Interviewer: The target is a DUF2294 domain-containing protein from a Syntrophomonadaceae bacterium, possibly just one domain of it: MRVKIEGEISRAMTKYYREMLGKGPEETKVYIIEDMVLVRFRGILTRKEQQLVRTQRGCELVKEMRQVLRDSNIDEEERIIMDCTGFQVISSHCDLSTKTGEMVLIFIMDQNVGRIFSGKSCGKEMVISRHPL

The starting binder is a nanobody, numbered sequentially rather than by an antibody scheme: QVQLVESGGGLVQAGGSLRLSCAASGFTVSGSYSYWYRQAPGKEREWVAAITGKEDLIRYADSVKGRFTISRDNAKNTVYLQMNSLKPEDTAVYYCNVITWGRGSKRSNYWGQGTQVTVSA

The predicted pose of the binder on its target:
Amino acid sequence: MRVKIEGEISRAMTKYYREMLGKGPEETKVYIIEDMVLVRFRGILTRKEQQLVRTQRGCELVKEMRQVLRDSNIDEEERIIMDCTGFQVISSHCDLSTKTGEMVLIFIMDQNVGRIFSGKSCGKEMVISRHPL
Amino acid sequence: QVQLVESGGGLVQAGGSLRLSCAASGFTVSGSYSYWYRQAPGKEREWVAAITGKEDLIRYADSVKGRFTISRDNAKNTVYLQMNSLKPEDTAVYYCNVITWGRGSKRSNYWGQGTQVTVSA
Repeated sequence: MRVKIEGEISRAMTKYYREMLGKGPEETKVYIIEDMVLVRFRGILTRKEQQLVRTQRGCELVKEMRQVLRDSNIDEEERIIMDCTGFQVISSHCDLSTKTGEMVLIFIMDQNVGRIFSGKSCGKEMVISRHPL
Repeated sequence: QVQLVESGGGLVQAGGSLRLSCAASGFTVSGSYSYWYRQAPGKEREWVAAITGKEDLIRYADSVKGRFTISRDNAKNTVYLQMNSLKPEDTAVYYCNVITWGRGSKRSNYWGQGTQVTVSA
């Protein structure tokens, strides 16, 4: 189950970023670990951004622009995770590397989805909500 | 007026059944992310069941799997939790939680006030 859901997230997030940026990442990897969903993009910088990151000022501008862009789209990214997993996102975190053209997203879930999707379901553990709103 | 109202709680003997209802007004539950939680005295609130998205993806906590059934009636704008084979450890206040996504991907998060379920030995 975990691998299927990781694949669904990978496809949905790749499509979302391709539509938003006008180009998709070269590679998307998804890891479900405990209460976290990690998304790693490689080759996420656009051609314009690749030119800009040749200088320190260009790196700063790209990082700032990507942060503002992410802040404006965070609800949609979290909806994608909820659609694929069926569980709520408590918080999400992002960092872009202008050195490597990689970006990491981390979604903190309200449940231990890593355990739920691993098949450890013999009733040994009660699932506890961390954040009722 | 926007609200989410649970009903159907009460006192029942072990092995009995109850059906909880979560009726929404002012927004639509179709395609929503609907959840049941419960909180027993002195314990943290825990997730029980989910029915989410346009495909009605359904998930259950291990402690209730095979005994509880979540469902959604879009015509009545209501989410249900059918609870069978009830045990004293199912005693709790049960809360309905519905998340919707509006225009521009704006998230709305609704909670009901809760309904008491008490299962006697």

Where does it sit?

Designer: On a target helix bearing charged D75, E76, E78, R79 and D83 around hydrophobic M82, and on the adjoining loop through G86, F87 and Q88. Every structure and outcome here is computed, not measured.

Interviewer: The first candidate changes W to F at position 101 and S to N at 105, both in CDR3. What happens?

Designer: The tryptophan rests against target D75, E78, R79 and M82, and the serine hydrogen-bonds to E76. The pair ranks better and becomes the current lead. Binder F101 retains all but E78, N105 keeps the hydrogen bond, and R107 gains target D75. A smaller ring may let CDR3 settle, though neither change is tested alone.

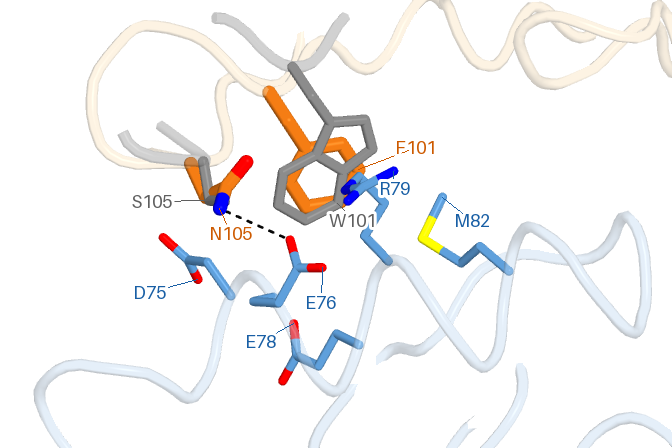
Changes W to F at 101 and S to N at 105 beside target D75, E76, E78, R79 and M82, with old side chains gray, new ones orange and target residues blue. Dashes in these pictures mark polar contacts in a single prediction; a bond that most other predictions lack is treated as absent in the text.

Interviewer: What about I to V at position 99?

Designer: This CDR3 isoleucine lies against target M82 and Q88. The ranking is essentially unchanged, so the lead stands. Valine keeps M82 and gives up Q88, which hydrogen-bonds to binder R107 instead, perhaps an even trade.

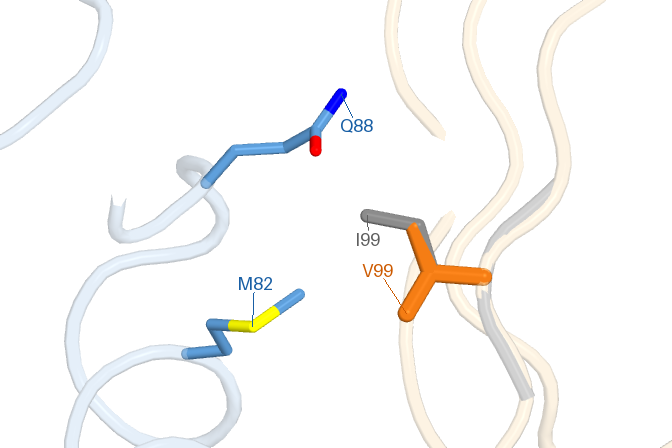
I to V at 99, with target M82 and Q88.

Interviewer: And Y to N at position 35, in CDR1?

Designer: The tyrosine leans on target F87 and Q88. Replacing it brings a large predicted loss. Asparagine only grazes Q88, and is probably too short to fill the ring's space.

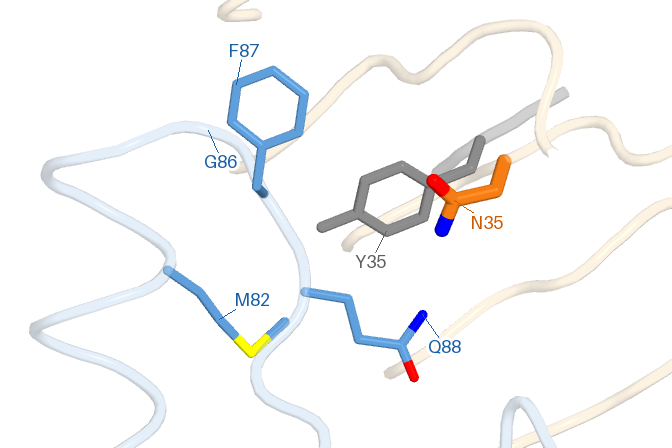
Y to N at 35, with target M82, G86, F87 and Q88.

Interviewer: Next come S to R at position 30, E to S at 55, I to V at 99 and N to S at 109.

Designer: Binder S30 and E55 have no lasting contacts, I99 meets target M82 and Q88, and N109 brushes H131. Together the changes give a predicted gain, and all are carried forward. The pose shifts, bringing binder L57 and R59 against target G86, while R107 bonds to Q88. That repositioning may help, but no single change can be credited.

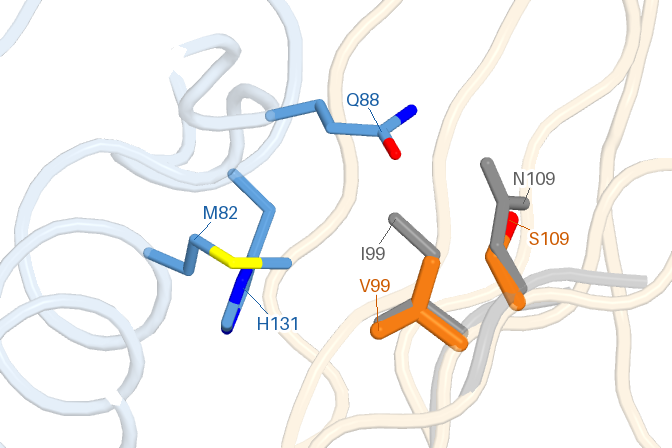
I to V at 99 and N to S at 109, with target M82, Q88 and H131.

Interviewer: What does R to P at position 103 do?

Designer: That CDR3 arginine has no stable partner on the target. The candidate ranks about level, and the lead stays. Proline makes no steady contact either, and the loop apparently tolerates its rigidity.

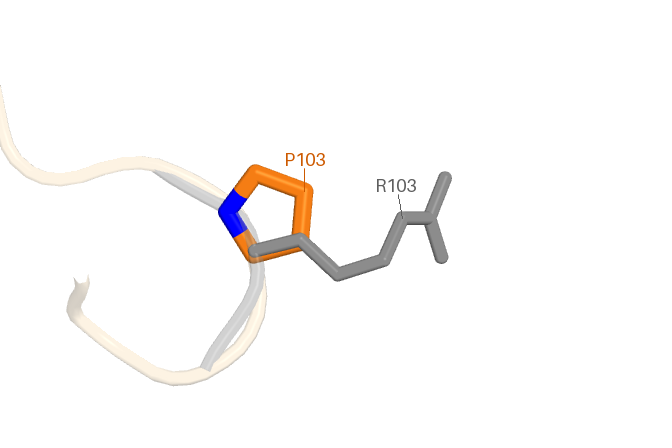
R to P at 103, with no target residue near enough to draw.

Interviewer: How about Y to I at position 33?

Designer: This CDR1 tyrosine covers target M82 and D83 and hydrogen-bonds to R79 and D83. The candidate is predicted to bind much more weakly. Isoleucine retains only M82, and the pose moves. This spot seems to need a polar tip as well as hydrophobic surface.

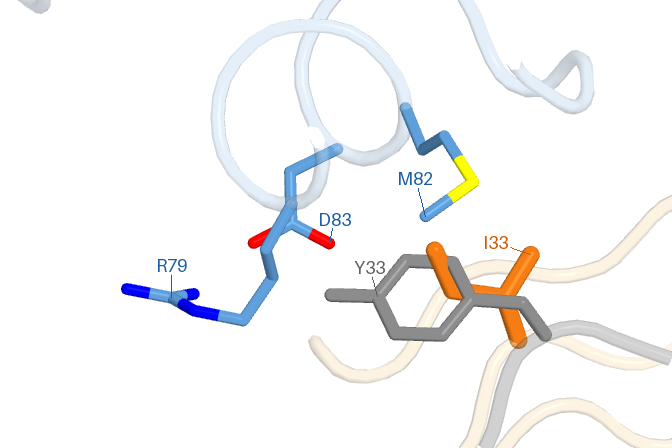
Y to I at 33, with target R79, M82 and D83.

Interviewer: Now take Y to T at position 35, A to Q at 50, G to A at 53 and N to E at 97.

Designer: Binder Y35 contacts target F87 and Q88, A50 and G53 skim G86 and D83 respectively, and N97 hydrogen-bonds to Q88. The set ranks far worse. No reliable pose emerges. Losing the tyrosine is a plausible cause, though the larger replacements could also crowd the interface.

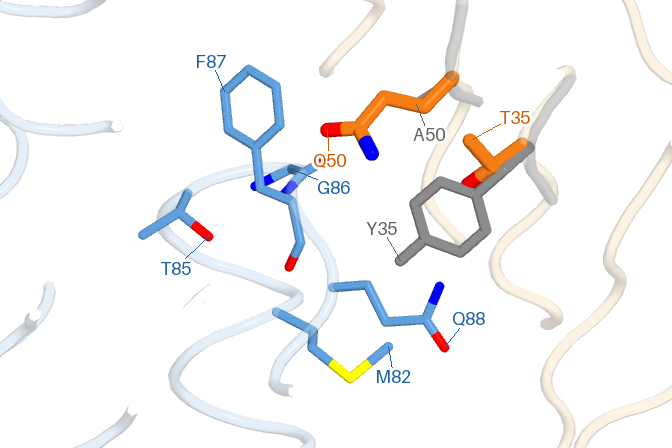
A to Q at 50 and Y to T at 35, overlaid on the earlier pose, with target M82, T85, G86, F87 and Q88.

Interviewer: And D to M at position 56, L to I at 57, N to S at 97 and S to L at 109?

Designer: Binder L57 rests on target G86 and N97 bonds to Q88, while D56 and S109 just brush H131 and Q88. This candidate is far inferior by the score. In a shifted pose, the new side chains hardly reach the target. Binder Y37 loses its bonds to target Q88 and D110, although Y35 gains bonds to G86 and Q88. The contacts don't single out a cause.

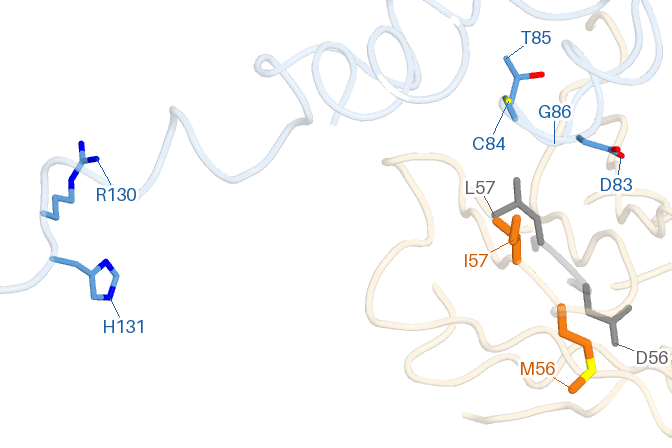
L to I at 57 and D to M at 56, with target D83 through G86, R130 and H131.

Interviewer: What of Y to V at position 33 with S to T at 109?

Designer: The tyrosine engages target R79, M82 and D83, while the serine scarcely meets Q88. The pair is predicted to weaken binding sharply. The pose shifts, valine holds only M82, and threonine has no steady partner. The resemblance to isoleucine points to the missing tyrosine.

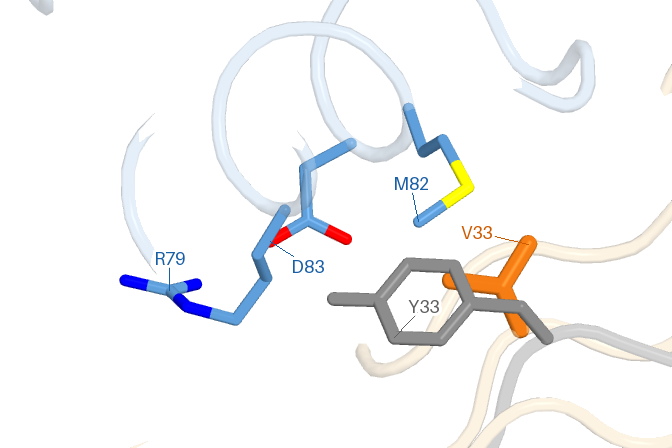
Y to V at 33, with target R79, M82 and D83.

Interviewer: Then there's R to S at position 30, I to E at 58, S to R at 108 and S to D at 109.

Designer: Binder I58 and S109 graze target H131 and Q88, and the others have no steady contact. The result is roughly a tie, so the lead is kept. The pose moves, but the replacements stay peripheral, which probably explains why their charges matter little.

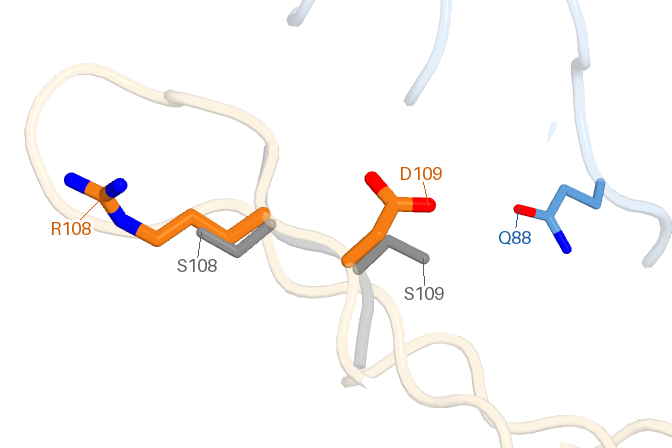
S to D at 109 and S to R at 108, with target Q88.

Interviewer: How does F to L at position 101 fare?

Designer: The phenylalanine sits against target D75, R79 and M82. Leucine is predicted to bind more tightly and joins the current lead. It contacts only R79, but the pose shifts. Binder Y35 now hydrogen-bonds to target Q88 and the G86 backbone, W47 reaches I116, and K54 leaves the like-charged R79, while Y37 loses its bond to Q88. The benefit seems to lie in the overall fit.

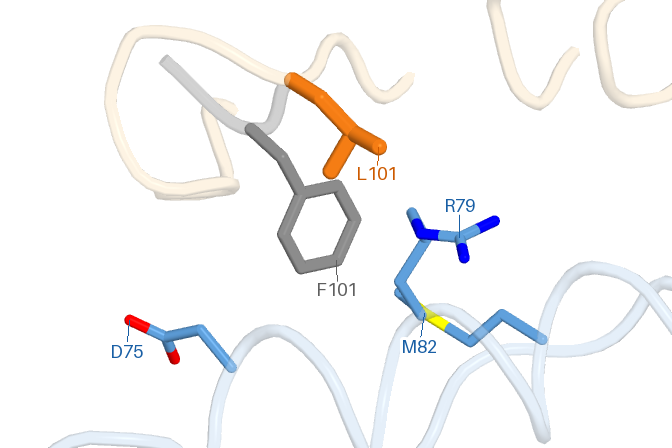
F to L at 101, with target D75, R79 and M82.

Interviewer: Suppose we change L to H at position 101 and R to K at 107.

Designer: The leucine lies on target R79. The arginine forms a salt bridge with E78, rests on M82, and hydrogen-bonds to Q88 and the V89 backbone. The predicted loss is large. Histidine contacts R79 and M82, but lysine merely brushes Q88 and V89. It probably can't replace arginine's broad, multi-donor tip, though histidine may contribute to the loss.

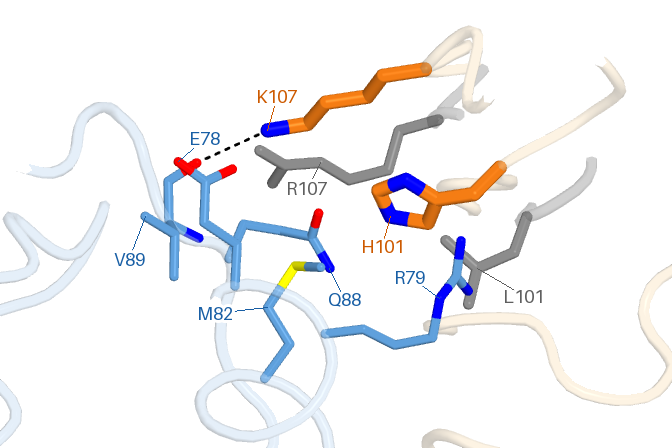
R to K at 107 and L to H at 101, with target E78, R79, M82, Q88 and V89.

Interviewer: What about Y to H at position 35 and L to V at 57?

Designer: The tyrosine bonds to target G86 and Q88 and leans on F87, while the leucine skims D83 through G86. The candidate ranks much worse. Histidine keeps G86 and F87 but misses Q88, and valine loses contact. The pose shifts, pulling binder R59 off target T85 and F87. Either shorter side chain could be responsible.

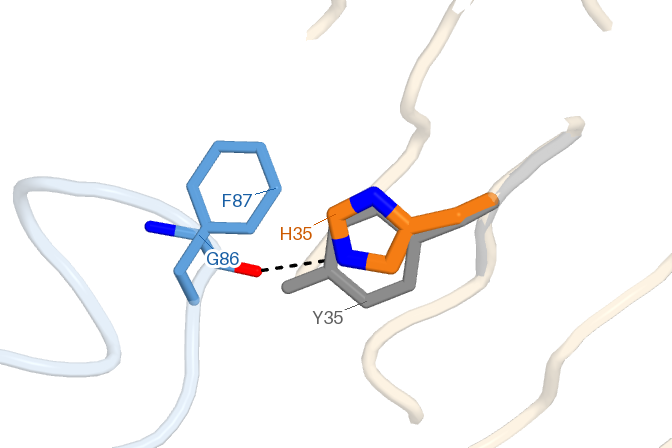
Y to H at 35, with the old binder overlaid on the new pose, beside target G86 and F87.

Interviewer: And G to N at position 31?

Designer: This CDR1 glycine has no lasting target contact. The prediction hardly moves, and the lead remains. Asparagine finds no partner either, so the position appears to lie outside the interface.

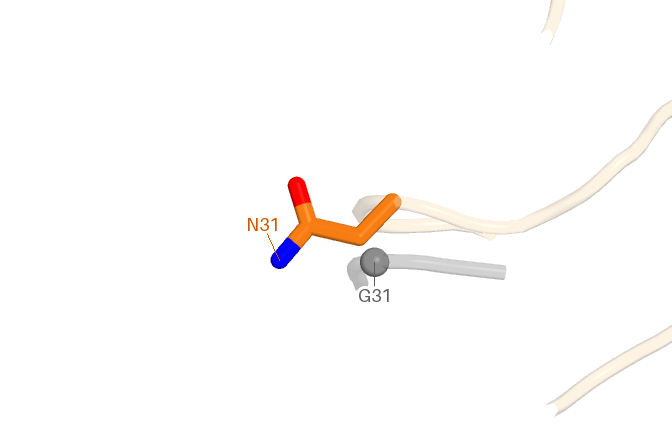
G to N at 31, with no target residue near enough to draw.

Interviewer: Consider Y to L at position 33, R to M at 59, V to L at 99 and R to H at 107.

Designer: Binder Y33 holds target M82 and D83, V99 touches Q88, and R107 links E78 to Q88 and V89. R59, in CDR2, bonds to the target's C84 and T85 backbone and lies against F87 and F117. The combination is far inferior by the score. It has no dependable pose, plausibly because several polar anchors disappear together.

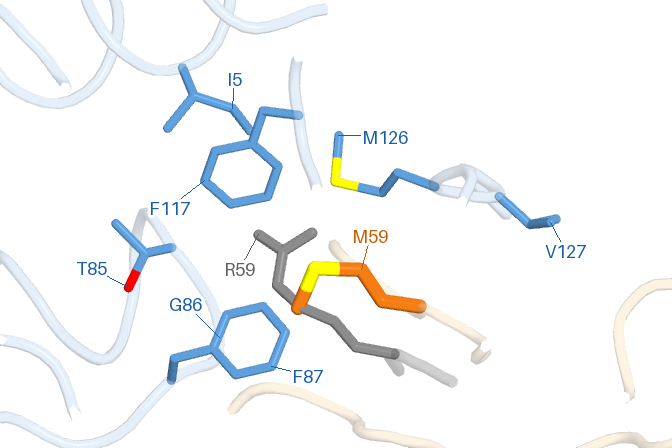
R to M at 59, with target I5, T85, G86, F87, F117, M126 and V127.

Interviewer: What happens with Y to W at position 35, L to I at 57, L to N at 101 and G to L at 104?

Designer: Binder Y35 engages target G86, F87 and Q88, and L101 rests on R79. L57 and G104 lightly touch D83 through G86 and D75, respectively. The candidate is predicted to bind far more weakly. Tryptophan keeps the packing and the G86 bond but lacks the Q88 bond. Binder N101 bonds to target R79, yet the pose shifts and N105 loses D75, E76 and R79. Both the CDR1 and CDR3 disruptions could matter.

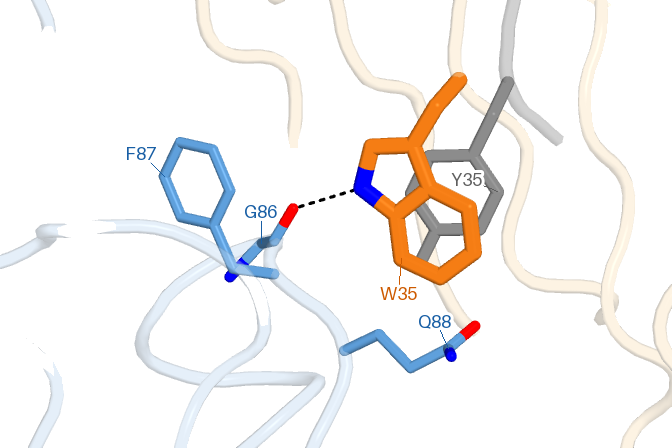
Y to W at 35, with target G86, F87 and Q88.

Interviewer: And Y to F at position 35, on its own?

Designer: The tyrosine packs against target F87 and Q88 and hydrogen-bonds to G86 and Q88. Removing just its hydroxyl produces a large predicted loss. No pose is trustworthy, which suggests that a ring alone isn't enough here.

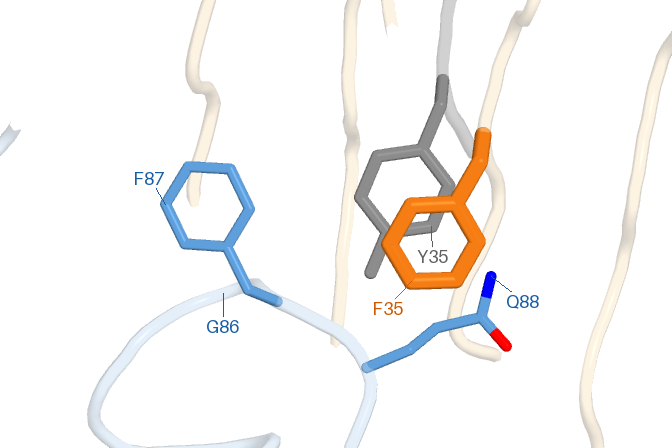
Y to F at 35, with target G86, F87 and Q88.

Interviewer: How about R to V at position 59 with V to Q at 99?

Designer: The arginine grips the target's C84 and T85 backbone alongside F87 and F117, and the valine meets Q88. The pair ranks far worse. The pose is uncertain. Valine lacks arginine's reach and side-chain donors, but glutamine might also crowd target Q88.

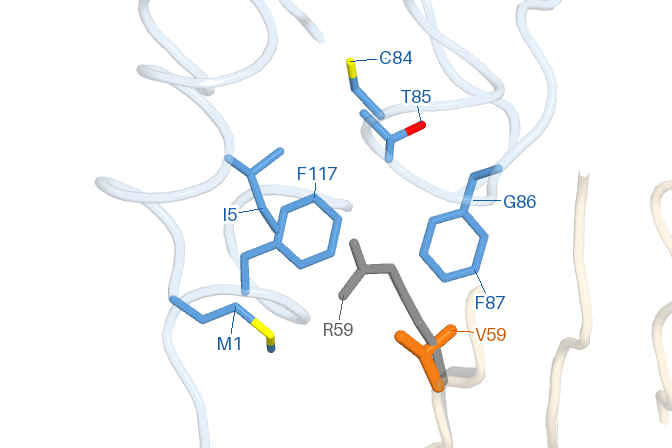
R to V at 59, overlaid on the earlier pose, with target M1, I5, C84 through F87, and F117.

Interviewer: Which design is best overall?

Designer: The one carrying binder R30, S55, V99, L101, N105 and S109. It ranks far better than the start, with a confidently predicted interface: QVQLVESGGGLVQAGGSLRLSCAASGFTVRGSYSYWYRQAPGKEREWVAAITGKSDLIRYADSVKGRFTISRDNAKNTVYLQMNSLKPEDTAVYYCNVVTLGRGNKRSSYWGQGTQVTVSA

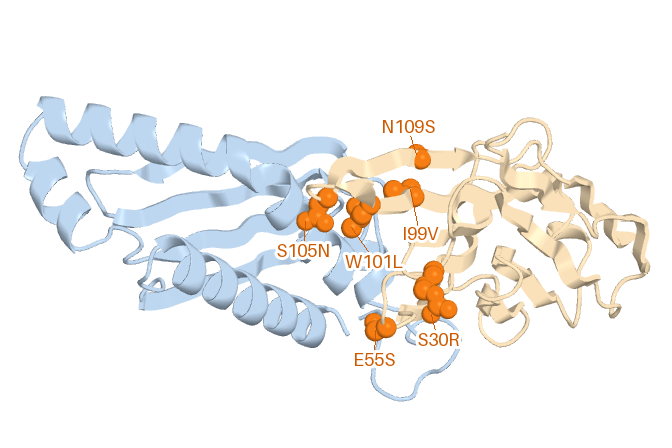
The final complex, with the target pale blue, the binder pale orange and side chains differing from the start as orange spheres.

Interviewer: So what does this target want?

Designer: The predictions favor side chains that both pack and hydrogen-bond. The clearest are binder Y33, over target M82 and D83, and Y35, against G86, F87 and Q88. They also favor binder R59 at the target's C84 and T85 backbone and R107 between E78 and Q88, although those arginines are only replaced alongside other changes.

At binder position 101, leucine against target R79 is preferred to phenylalanine, and either valine or isoleucine suits 99. Binder W47 covers target F87 and I116, while N105 and K106 supply polar partners for E76 and D75. Binder positions 31 and 103 appear tolerant. What to avoid is stripping the ring or hydroxyl from those tyrosines, or shortening those arginines, even with seemingly conservative replacements.